Interviewer: The target is the ribonuclease P protein component from Gammaproteobacteria: MMGSETNSFGFSQELRLLSAKQFSFVFADANRIGNKAFTVLFRKNGQTHPRLGLAIAKKQVKLATGRNLIKRKIRESFRLNQHRLPAVDFVFMVRRDINHMDAKAIDDALAHVWRKTRKLCENY

The starting nanobody, numbered sequentially along its chain, is: QLQLVESGGGLVQAGGSLRLSCTASGSIELQGWFRQGPGKEREFVAVIILEDDFQYYVDSVKGRFTISRDNAKNTLYLQMNSLKSEDTAVYYCAAQGEGPGGSYYWGKGTRVTVSS

Predicted complex (target, then binder):
Amino acid sequence: MMGSETNSFGFSQELRLLSAKQFSFVFADANRIGNKAFTVLFRKNGQTHPRLGLAIAKKQVKLATGRNLIKRKIRESFRLNQHRLPAVDFVFMVRRDINHMDAKAIDDALAHVWRKTRKLCENY
Amino acid sequence: QLQLVESGGGLVQAGGSLRLSCTASGSIELQGWFRQGPGKEREFVAVIILEDDFQYYVDSVKGRFTISRDNAKNTLYLQMNSLKSEDTAVYYCAAQGEGPGGSYYWGKGTRVTVSS
Repeated sequence: MMGSETNSFGFSQELRLLSAKQFSFVFADANRIGNKAFTVLFRKNGQTHPRLGLAIAKKQVKLATGRNLIKRKIRESFRLNQHRLPAVDFVFMVRRDINHMDAKAIDDALAHVWRKTRKLCENY
Repeated sequence: QLQLVESGGGLVQAGGSLRLSCTASGSIELQGWFRQGPGKEREFVAVIILEDDFQYYVDSVKGRFTISRDNAKNTLYLQMNSLKSEDTAVYYCAAQGEGPGGSYYWGKGTRVTVSS
């Protein structure tokens, strides 16, 4: 059985477990990227692949349907870009302006995060 | 070169309260609290990201601890209420300075002991 279905249903459970360890790890020594949609922290993880954590607060995105849509967009973009990303742990947070952005603008903001991450890690 | 100085630790009985302070010597974009209990790994407690006024807490302290800042004094606070013995730890302040790839800094820590 594929782990992707478990990750989808268990995202809250995965996020809770991953959140505790990932937040502790990332917040201890993070790099920061900001744009209109996102505030993203990341830290080099010493493994062979990137990992993704999400902290999308109700204060920033009021409706659960909106939060779920944004989570889905971030996860899909991460999945499609993972092989072109350095081995870092990400913590994605959102800014309130995301509520007024269409899908293309959000996708462009995600692309910006991936490009900026690659540029910042080139100098390591 | 960012200096972080914690204060406010001490001995307190279970159910009591304590307020920790952390004064930063320079400009910061992110500041938070971590703690390390006896024989345990250092763990995240709470963080504030100044630009967004984003606050986040580990589940075990949610509802009991409050993070806040006095920007004029460049000082971070942790109000700890309803303290439990498992809150016994050295509490560390941490911060990220301004700018791209801003350096990350740690204080020396302040000890909190919660007696039953």

Designer: Every structure and binding outcome here comes from computation, not experiment.

Interviewer: The first trial puts V47W, Y56M and Y104F into the binder. What happens?

Designer: Predicted affinity decreases sharply. Originally, V47 rests against target F27, Y56 against target F23, and Y104 covers target F27 to D29 while hydrogen-bonding to the F27 backbone. The mutant cannot be placed reliably on the target. Added bulk or the missing hydroxyl could matter, but no single mutation can be blamed.

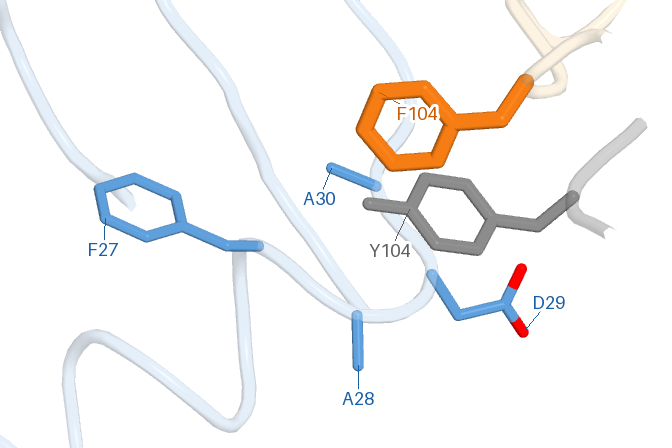
Binder Y104F beside target F27, A28, D29 and A30, with the old side chain gray, the new one orange and target residues blue. In every panel, a dashed line is a polar contact in that particular model; a bond that most other predictions lack is treated as absent in the text.

Interviewer: What about D53G, Q96I and Y104R on the starting design?

Designer: Again, a large decrease in predicted affinity. The original residues supply a salt bridge to target K59 and hydrogen bonds to the target backbone at A30 and F27. With all three replaced, no dependable binding arrangement emerges, so the starting design remains the current lead.

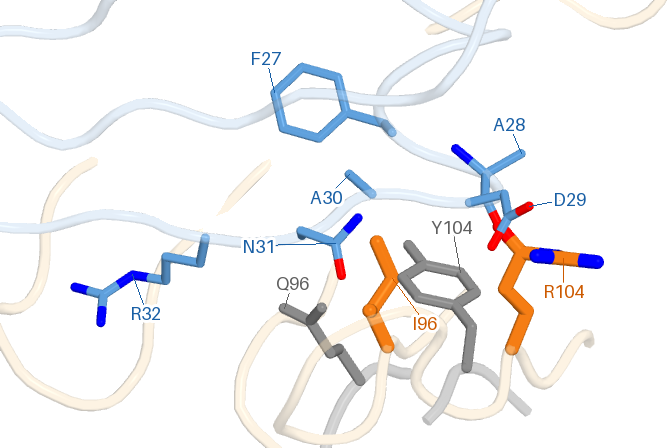
Binder Y104R and Q96I beside target residues F27 through R32.

Interviewer: And E29Y alone?

Designer: Predicted affinity increases, making this the current lead. Glutamate forms a salt bridge with target R32, whereas tyrosine lies against that arginine, as binder Q96 now does too. An aromatic face may suit arginine's broad, flat end. Meanwhile, binder D52 moves its salt bridge from target R95 to R96 and bonds to the R96 backbone.

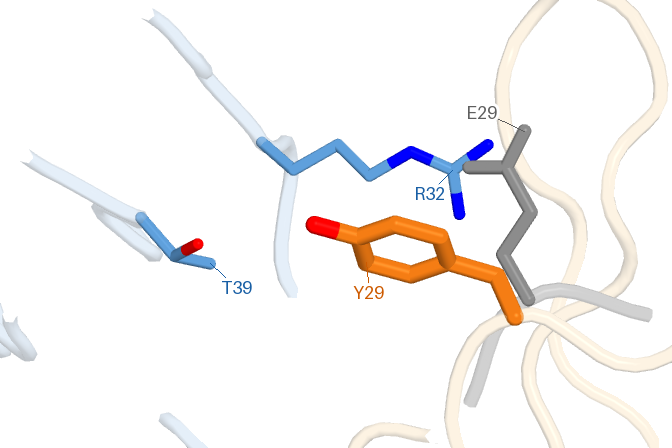
Binder E29Y with target R32 and T39.

Interviewer: With Y29 carried forward, how does Y104T fare?

Designer: It increases predicted affinity and is kept. Tyrosine spans target F27 to A30 and bonds to the backbone, while threonine touches only A28. Elsewhere, binder Y29 gains packing and a hydrogen bond with target T39, and binder F34 meets target S24, although binder Y56 and Q96 lose some packing. Perhaps the smaller residue lets the nanobody settle more favorably.

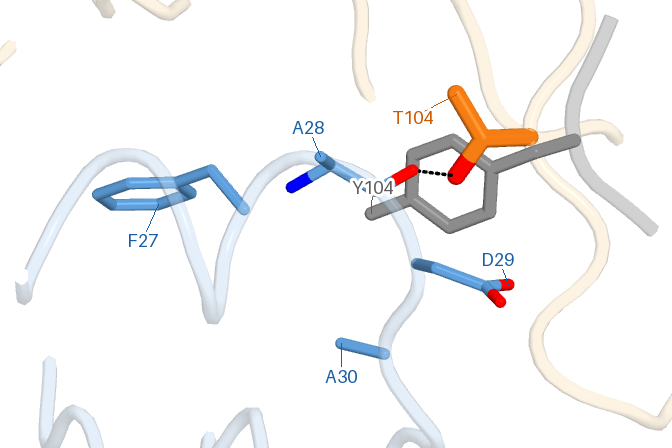
Binder Y104T with target F27, A28, D29 and A30.

Interviewer: What comes of combining D53G, Q55T and G101T?

Designer: Predicted affinity decreases, so the current lead stands. Glycine trades aspartate's packing and salt bridge with target K59 for a backbone hydrogen bond, and neighboring binder D52 loses contacts with target R95 and R96. Binder positions 55 and 101 at most graze the target, before or after. That makes D53G the likeliest cause, though this trial doesn't isolate it.

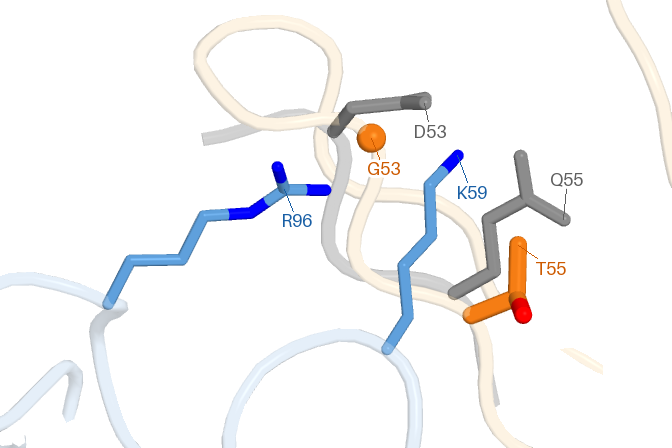
Binder D53G and Q55T with target K59 and R96.

Interviewer: Suppose G101T comes with I49Q and G102T instead.

Designer: Then predicted affinity increases, and all three join the current lead. G102 only brushes target A30, but T102 hydrogen-bonds to its backbone and leans on target R32. Q49 gives up isoleucine's packing with target T39 and M93, and T101 has no lasting contact. Binder L30, D53 and A94 gain contacts with target M93, Q60 and F27 respectively, while binder Q96 loses its bond to target A30. T102 is a plausible contributor, but the credit belongs to the combination.

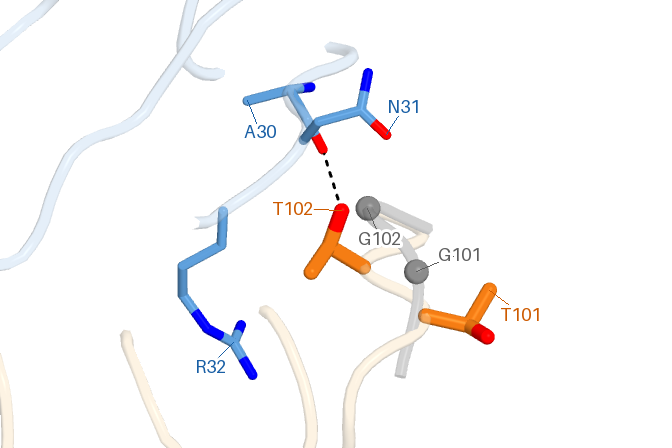
Binder G102T and G101T with target A30, N31 and R32.

Interviewer: What does F54G do?

Designer: Predicted affinity decreases steeply. The phenylalanine ring sits against target A55, A57, Q60 and M93, a mostly nonpolar patch, while glycine hardly reaches Q60. Binder D52 also loses contacts, including its salt bridge with target R96. Binder Q49 and Y56 pick up new ones, apparently too little to replace the ring.

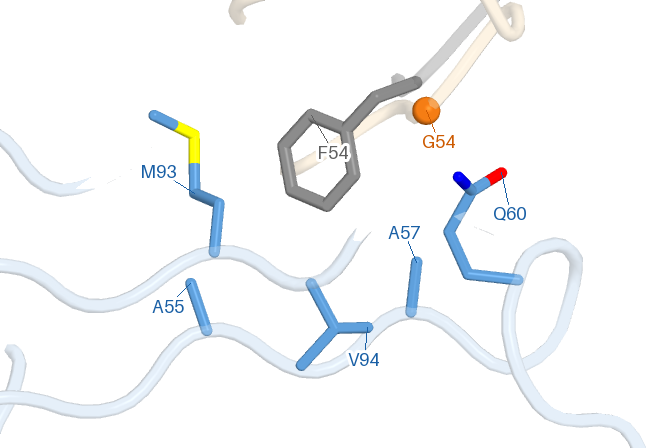
Binder F54G with target A55, A57, Q60, M93 and V94.

Interviewer: And D53G by itself?

Designer: That decreases predicted affinity. Aspartate pairs with the positive charge of target K59, rests against it, and uses its backbone to bond to target Q60. Glycine merely skims both, and the salt bridge from binder D52 to target R96 disappears. The acid seems to help hold this loop against a basic surface.

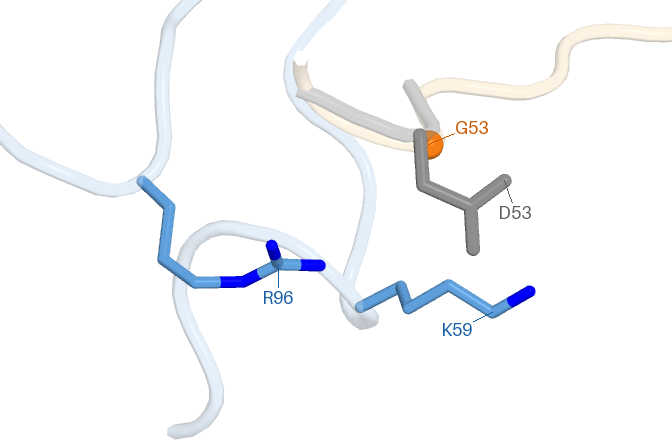
Binder D53G with target K59 and R96.

Interviewer: How about E98A?

Designer: Predicted affinity is essentially unchanged, and the mutation isn't kept. Glutamate and alanine both make only glancing contact with target R32. An acid near an arginine probably contributes little unless the two actually pair.

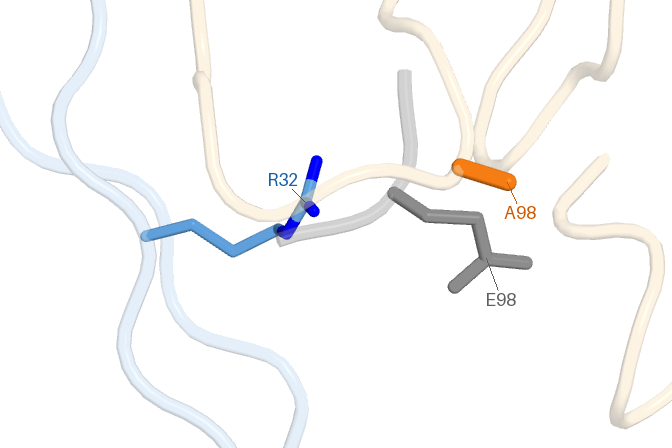
Binder E98A with target R32.

Interviewer: What happens with Q49H?

Designer: There is a large decrease in predicted affinity. Glutamine has no consistent target contact, and histidine just grazes target T39, while binder Y29 loses its hydrogen bond to that threonine. The ring may disturb this corner, but the contacts don't explain so large an effect.

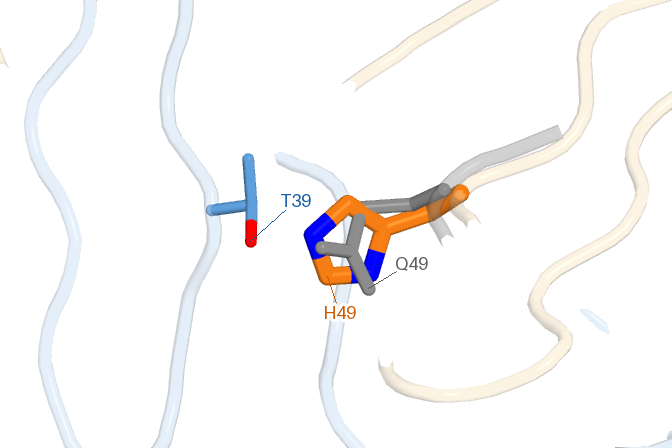
Binder Q49H with target T39.

Interviewer: And D53G, F54S and G97S together?

Designer: Predicted affinity decreases greatly. G53 loses the salt bridge to target K59, S54 retains only target Q60 from the ring's patch, and S97 lacks glycine's backbone hydrogen bond to target R32. Binder D52 also loses its bonds to target Q60. This fits the single mutations at 53 and 54, leaving the effect of G97S unknown.

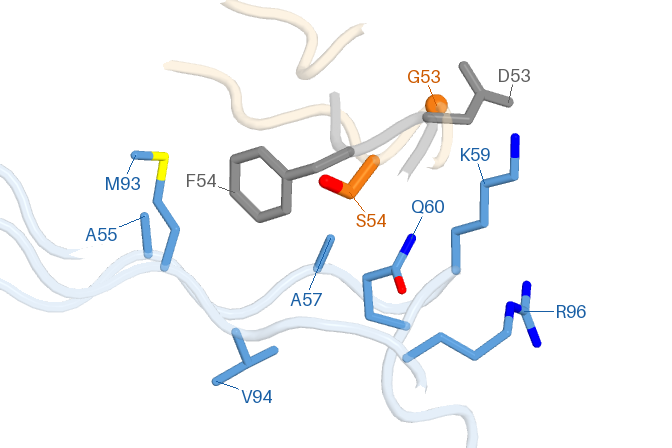
Binder F54S and D53G with target residues including A55, A57, K59, Q60 and M93.

Interviewer: How do D52E, D53S and F54T compare with the current lead?

Designer: They decrease predicted affinity by a wide margin. E52 forms salt bridges with target R95 and R96 but lacks aspartate's hydrogen bonds to target Q60. S53 offers target K59 a backbone hydrogen bond in place of a charge pair, and T54 bonds to target Q60 without covering the nonpolar patch. New polar contacts apparently can't make up for those losses.

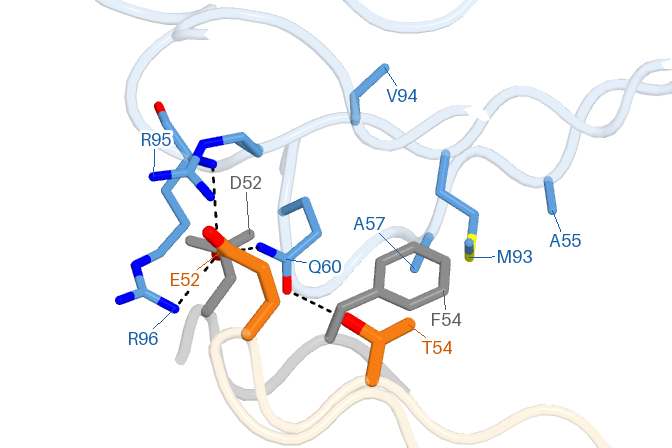
Binder D52E and F54T with target residues including A55, Q60, M93, R95 and R96.

Interviewer: What about Q31M?

Designer: Predicted affinity stays about level, so the binder keeps Q31. Neither side chain engages the target steadily. Binder V58 loses its contact with target A20, at no evident cost.

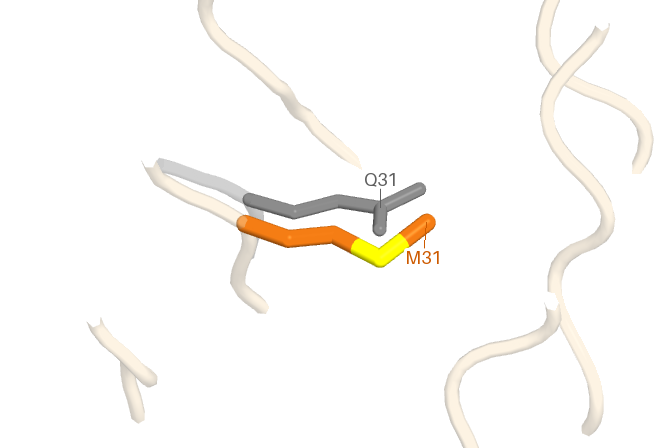
Binder Q31M, with no target residue close enough to be drawn.

Interviewer: What does Y29H give?

Designer: A decrease in predicted affinity. Histidine still lies against target R32, but tyrosine's packing and hydrogen bond with target T39 are gone. Binder Q49 bonds to T39 instead, and binder D53 loses its bond to target Q60. Tyrosine's longer reach probably lets it serve both R32 and T39.

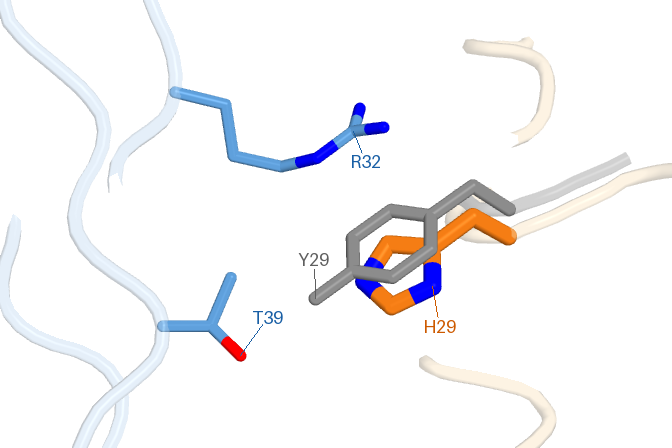
Binder Y29H with target R32 and T39.

Interviewer: And the combination of V47Y, F54Y and Y56A?

Designer: Predicted affinity decreases sharply. In the current lead, V47 lightly touches target F23 and F27, F54 covers its patch, and Y56 rests on target A55. The mutant has no trustworthy placement, so crowding from the new tyrosines and lost packing at 56 are only possibilities.

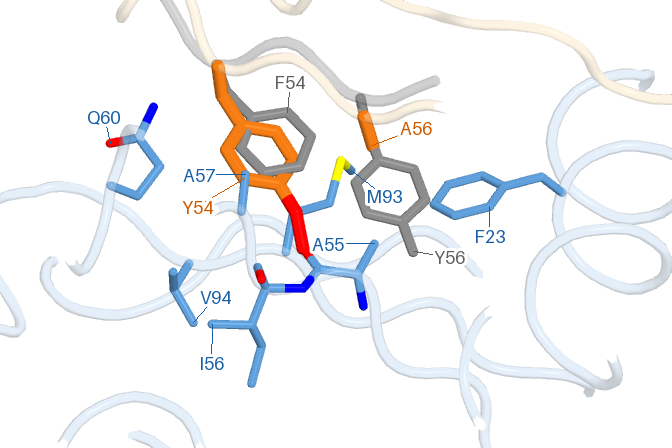
Binder F54Y and Y56A with target residues including F23, A55, A57, Q60 and M93.

Interviewer: How does D52W fare?

Designer: It brings a large decrease in predicted affinity. Aspartate hydrogen-bonds to target Q60 and the R96 backbone, lies against R95 and forms a salt bridge with R96. With tryptophan, the complex cannot be modelled with confidence. A bulky, uncharged ring presumably fits poorly in that polar, positive site.

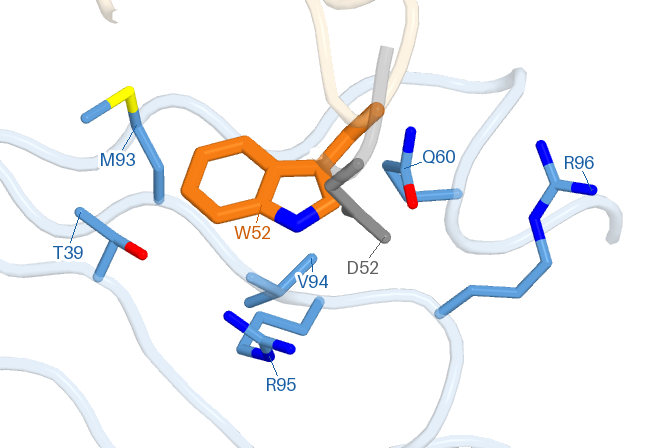
Binder D52W with target residues including Q60, R95 and R96.

Interviewer: Which design comes out best overall?

Designer: The one carrying E29Y, I49Q, G101T, G102T and Y104T. Its predicted affinity is far above the start's, and its modelled interface is moderately confident. Its sequence is: QLQLVESGGGLVQAGGSLRLSCTASGSIYLQGWFRQGPGKEREFVAVIQLEDDFQYYVDSVKGRFTISRDNAKNTLYLQMNSLKSEDTAVYYCAAQGEGPTTSTYWGKGTRVTVSS

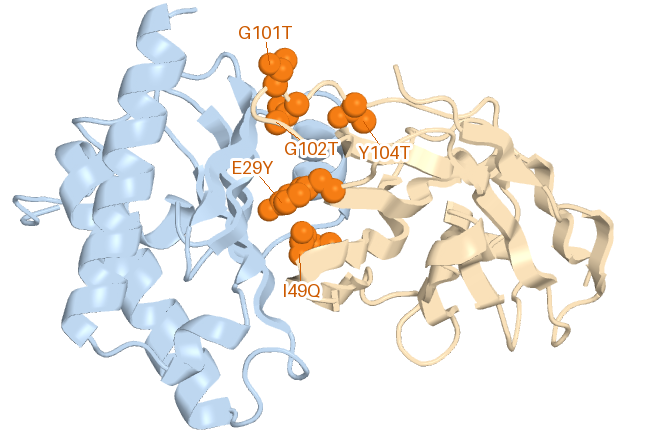
The whole final complex, with the target pale blue, the binder pale orange and side chains that differ from the start as orange spheres.

Interviewer: So what does this target want from a binder?

Designer: The predictions favor an acidic loop facing the target's basic residues, with binder E51, D52 and D53 pairing with target R95, R96 and K59 respectively. Beside it, they favor phenylalanine at binder 54 to cover target A55, A57 and M93.

Around target R32, they favor tyrosine at binder 29, which also reaches target T39. Binder Q96 and the backbones of G97 and G99 hydrogen-bond to that arginine. Small polar threonines at binder 102 and 104 bond to the target backbone at A30 and F27 in the final model, though only the mutation at 104 is tested alone. Binder L30, F34, F44 and W106 supply hydrophobic packing along the target helix from F23 to A28, but no trial varies them.

The predictions argue against glycine at binder 53 or 54, tryptophan at 52, and histidine at 29 or 49. Large aromatics at 47 together with the loss of Y56 also look risky, although that evidence comes only from combined mutations.